Recognition of a RelE toxin by a helical minibinder

The site posed a problem of mixed chemistry. On the target, the addiction module toxin RelE from Candidatus Saccharibacteria, the nonpolar side chains L33, F48, L51 and F52 lay among charged ones, including R29, E35, D42, E47 and K57. A partner had to cover the former while accommodating the latter.

Target sequence: MNYSRVPEFEKDVKALKKRVRSLEGDLERAKHLIEALYGHPDAGQAEFKKLFLAGKKATVLTKTGAVEVVKMRLDTDTDSYRGKLRLVFAVAVDKAEVSFIELYSKNDKPREDQRRLRRYDA

Starting binder, 67 residues: SKELEALVELVLEEAEERGDENLAQKAVDSFVKDAQKNGKDPEEIQREKKELTKAIKEEKKERAAKQ

Co-folded model of the target and the binder:
């Protein structure tokens, strides 16, 4: 799949890198999970997506016919941020595209910025 | 592979969170059934099933060794 970052996400990474030393590795592992869940449409993938979305790991924030916007817990090797990081991405399976929208810590704010999601309104 | 490792970690985390020891096996079985339903090559399904099963066993063994 083709991965991209919106400008606001790039700023989020820059701000968090100083506090979350493992951040780039954490994001790389998240890309591997996203690829496994969304990158292989004919591989029985739907069952693993159900597990991903059914627990506390992730939730769908909005869904159009073409795009699904998902918030997930971002696992981290930086102990002080364990359980605190949230990653928001948009996936267009038909186009094989993933766009990273927001990265934040629950230490900084309780939830995602709704204004960033308006670009995906139906 | 890194994708396989990520899937196994997801499944085992969910199994622990839900208290369902059989979740990993259920996930493999559901994967196989869905792949068959979608007409995937049976030899490819068996190869992927073996890879998933092996990776789950290895991760469980590693977690047990860290106790």

All structures and reported effects came from computational prediction, not measurement. The binder met the site mainly through helices 1 and 2. Each variant was made from, and compared with, the parent, meaning the best design so far. Mutations always refer to the binder.

1. K2→E with A6→R, both in helix 1, was predicted to bind far more weakly. Both original residues had touched target H32, and A6 also met target L33. The variant had no reliable pose, so its contacts could not be interpreted.

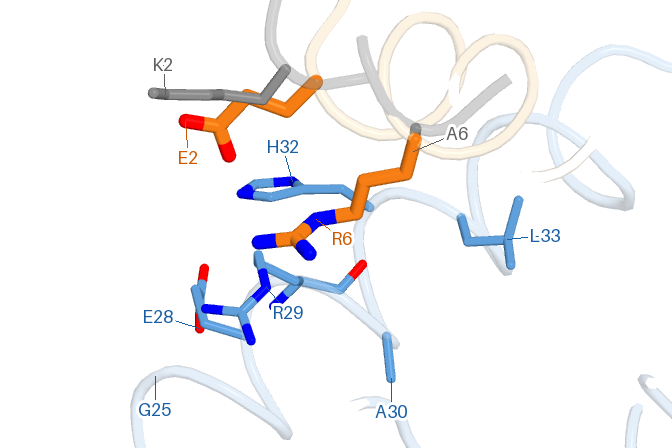
K2→E and A6→R overlaid on the parent's pose near target R29, H32 and L33, with old side chains gray, new ones orange and target residues blue. The close-ups each come from a single predicted structure, whose polar contacts are dashed; a bond that most other predictions lack is treated as absent in the text.

2. K2→S with A6→R also sharply decreased predicted affinity, and again left the pose uncertain. The shared arginine was the likelier cause, being long and charged where alanine had fitted against target H32 and L33, although it was never tested alone.

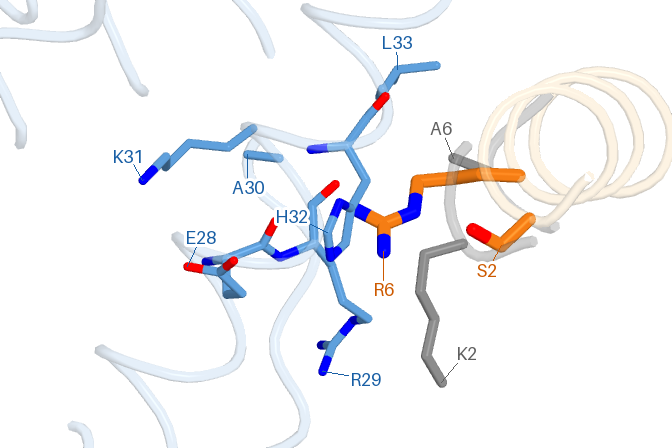
K2→S and A6→R overlaid on the parent's pose near target R29, H32 and L33.

3. A6→K, paired with E48→F in helix 3, gave a poorer predicted binder. The lysine still reached target H32 and L33 but brought its positive charge near target R29, a repulsion that could also have affected the arginine variants. Neither residue at binder position 48 made a steady contact.

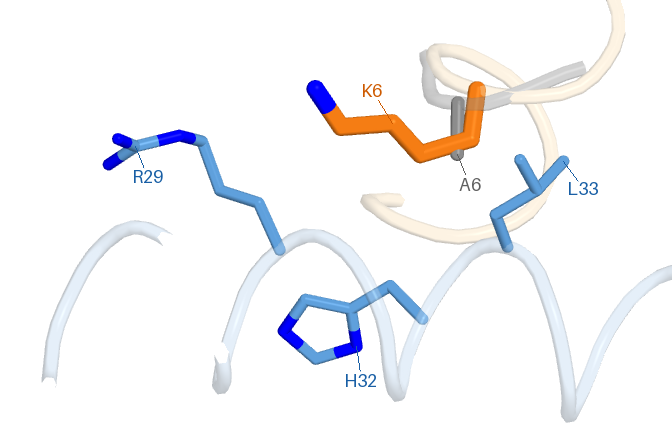
A6→K with target R29, H32 and L33.

4. E14→V in helix 1 and L23→F in helix 2 left predicted affinity essentially unchanged. Valine only grazed target L51, as glutamate had, and phenylalanine took over leucine's contact with the same residue. The added hydrophobicity apparently found little new surface to cover.

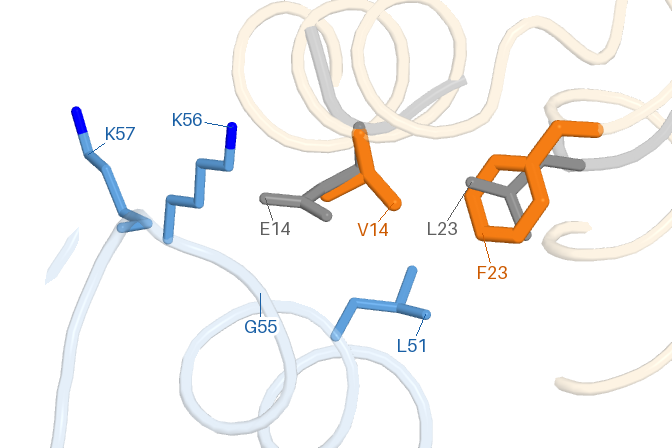
E14→V and L23→F with target L51, G55, K56 and K57.

5. E14→D with E17→L, both in helix 1, underperformed badly in silico. No dependable pose emerged. The glutamates had only brushed the target, E14 around L51 and K57 and E17 at K56, so their contacts did not explain so large a loss.

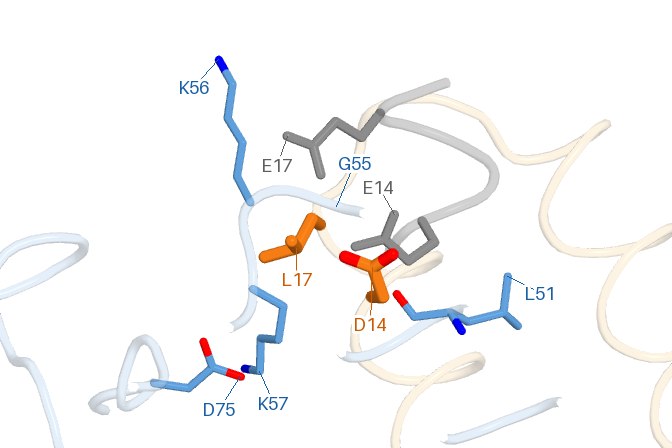
E14→D and E17→L overlaid on the parent's pose near target L51, K56 and K57.

6. D34→A in helix 2 was predicted to stabilize the complex, and the variant became the parent. Aspartate had rested on target G44, whereas alanine lay against target A43 and E47. Removing a carboxylate near E47 plausibly helped. Binder E3 also moved away from target E35, exchanging a hydrogen bond with target H40 for one with H32.

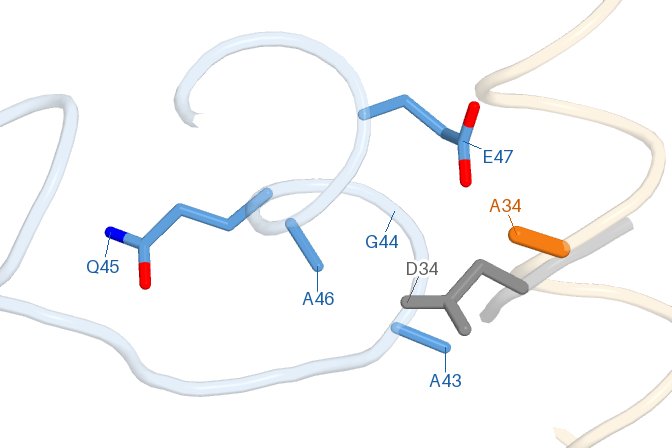
D34→A with target A43, G44 and E47.

7. K40→L, in the loop after helix 2, greatly decreased predicted affinity. In the parent, the lysine had formed a salt bridge with target D42. Leucine made no lasting contact, and binder A34 lost touch with target A43, suggesting that the ion pair secured this end of the interface.

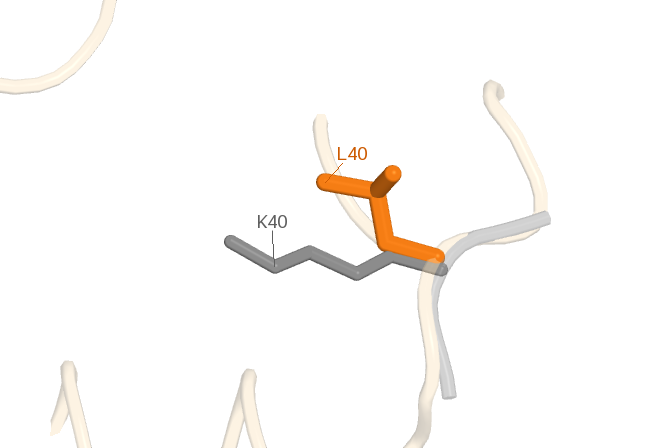
K40→L with the parent overlaid on the variant's pose and no target residue close enough to be drawn.

8. K2→P with E14→L was predicted to bind more tightly, and both mutations were carried forward. Proline, often well tolerated at the start of a helix, kept the contact with target H32. Leucine offered target L51 a nonpolar partner with more reach than the earlier valine. Binder A27 gained target F48, while binder V11 and L23 released L51. Neither mutation could be credited alone.

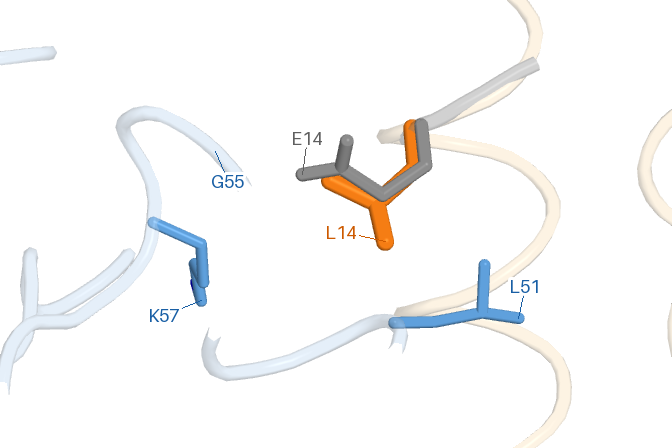
E14→L with target L51, G55 and K57.

9. F31→N in helix 2 and L52→R in helix 3 were predicted to destabilize the complex severely. Both original side chains had pressed against target F48, and F31 also against target G44. The variant's pose was unreliable, but two polar replacements probably deprived F48 of its nonpolar surroundings.

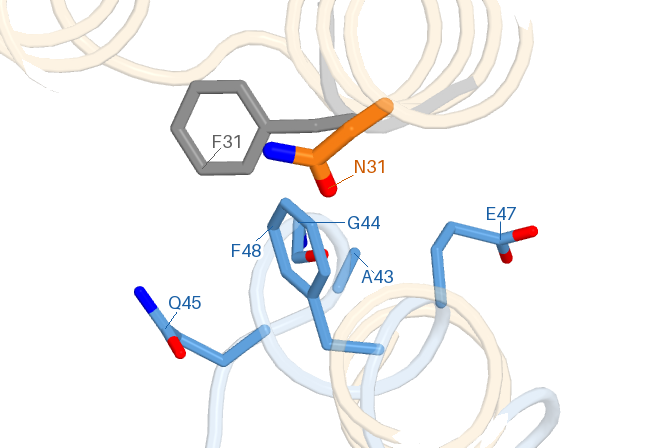
F31→N overlaid on the parent's pose near target G44 and F48.

10. E13→L in helix 1 with F31→E gave a much poorer predicted binder. Leucine gave up a salt bridge with target K57, though it also removed a like charge near target D75. E31 hydrogen-bonded to the backbone of target A46, E47 and F48, while binder A34 and N38 lost their contacts. These polar bonds seemed a poor substitute for aromatic packing, although either mutation could have contributed.

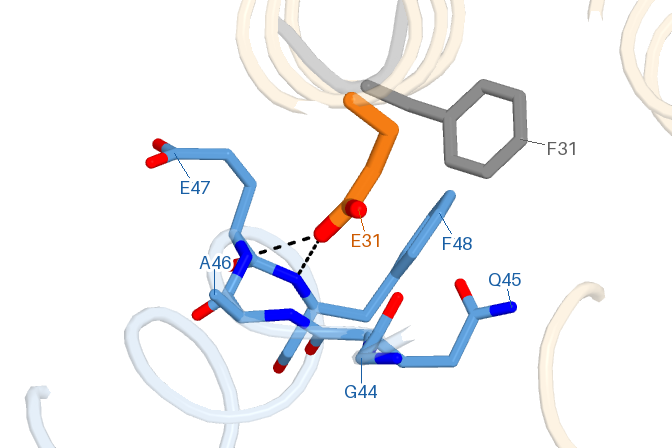
F31→E with target G44, Q45, A46, E47 and F48.

11. E3→P in helix 1 made no appreciable difference to predicted affinity, and the parent was kept. Proline preserved the packing on target E35 and A36 without the hydrogen bond to target H32, which therefore appeared dispensable.

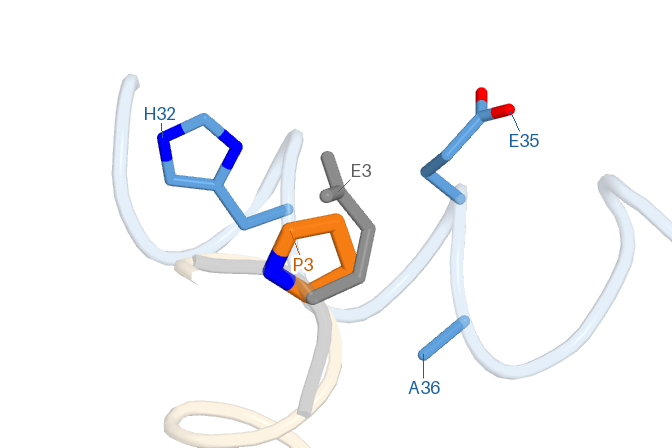
E3→P with target H32, E35 and A36.

12. With A27→D and A35→S in helix 2, predicted affinity decreased steeply. Binder A27 had sat against target F48; aspartate instead met target L51, and binder S30 lost target E47. Serine skimmed target G44 just as alanine had, so placing a charge against nonpolar surface was the more probable cause.

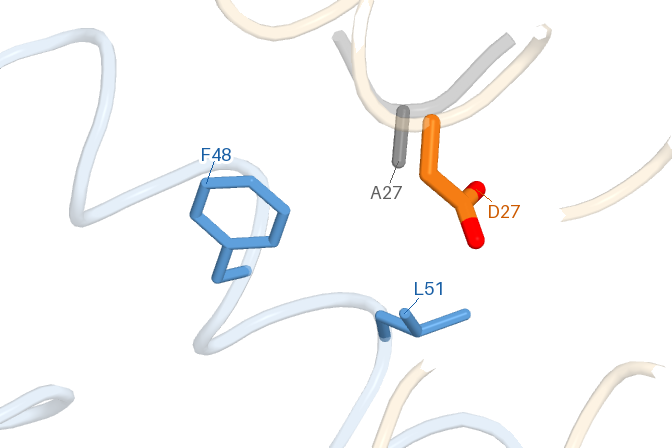
A27→D with target F48 and L51.

13. E3→D with R18→K, both in helix 1, performed about as well as the parent in silico. Aspartate retained the hydrogen bond to target H32, but lost target A36 and approached the like charge of target E35. Lysine shed arginine's faint contacts with target L51, A54 and G55.

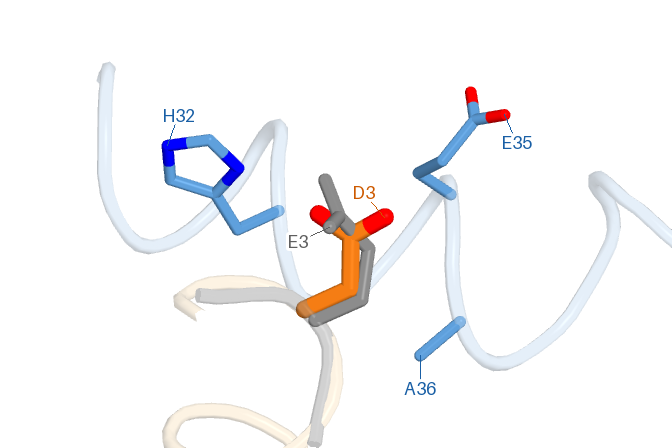
E3→D with target H32, E35 and A36.

14. L10→F in helix 1 with S30→R in helix 2 increased predicted affinity, giving a new parent. Phenylalanine kept target L33, F52 and K57 and traded target L37 for L51. Arginine added a salt bridge to serine's contact with target E47. Either a broader nonpolar face or the new ion pair could have accounted for the gain, which came even though binder E13 lost its bridge to K57.

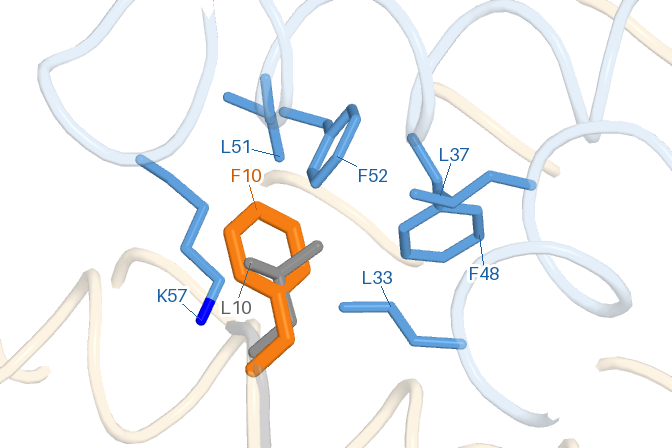
L10→F with target L33, L37, F48, L51, F52 and K57.

15. E3→I with V11→A, both in helix 1, was predicted to bind much more weakly. Isoleucine kept the packing on target H32, E35 and A36 but not the hydrogen bond. Alanine scarcely reached target F48, which valine had covered, and binder F31 lost F48 too. Since position 3 had tolerated proline and aspartate, the shortening at position 11 was the likelier cause.

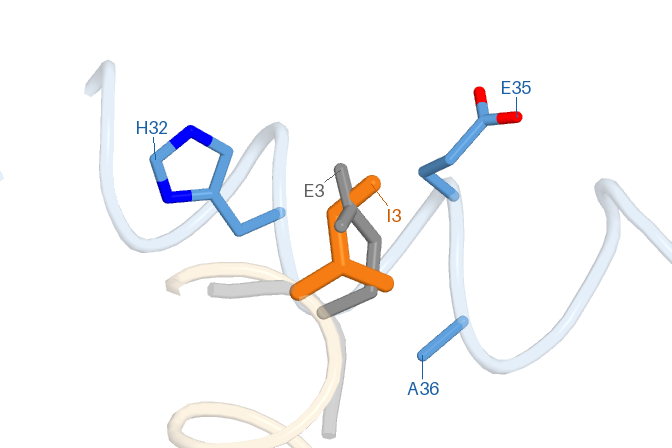
E3→I with target H32, E35 and A36.

16. R18→F in helix 1 with N38→M in helix 2 markedly underperformed in silico. Phenylalanine lost arginine's glancing contacts, and methionine met target A36 and H40 where asparagine had met A43. Binder L7 and A27 left target F48, although binder F10 gained it, suggesting an unfavorable shift across the interface.

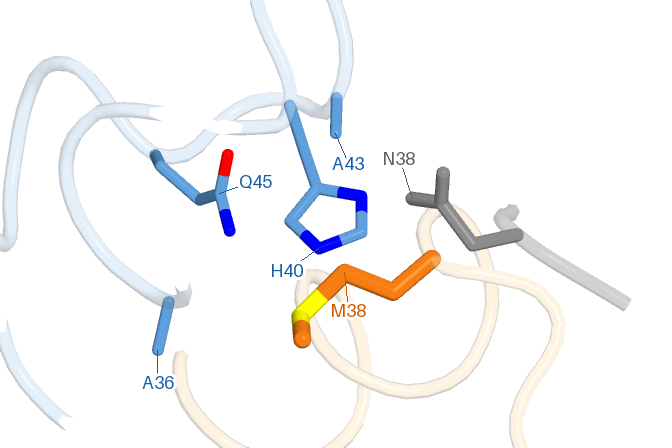
N38→M with the parent overlaid on the variant's pose, near target A36, H40, A43 and Q45.

The best design overall was variant 14, which carried K2→P, L10→F, E14→L, S30→R and D34→A. It was a far better predicted binder than the starting design, with a confidently modelled interface.

Final binder: SPELEALVEFVLELAEERGDENLAQKAVDRFVKAAQKNGKDPEEIQREKKELTKAIKEEKKERAAKQ

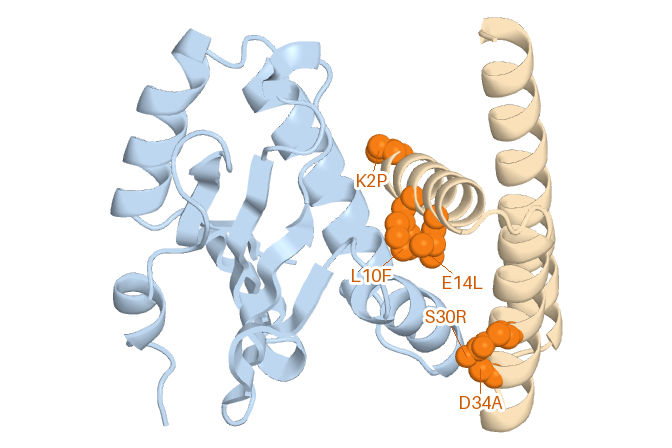
The final complex, with the target pale blue, the binder pale orange and side chains that differ from the start as orange spheres.

The predictions favored a nonpolar center with matched charges at its edge. Binder L7, V11, A27, F31 and L52 surrounded target F48, while binder F10 covered target L33, L51 and F52, and binder L14 added to the cover on L51. Alanine suited binder positions 6 and 34, near target R29 and E47 respectively. Binder R30 and K40 supplied positive partners for target E47 and D42, and binder position 3 accepted several side chains.

The changes to avoid, judged mostly from paired mutations, were long cations at binder position 6, polar or shortened side chains around target F48, methionine in place of binder N38, and loss of the positive charge at binder position 40.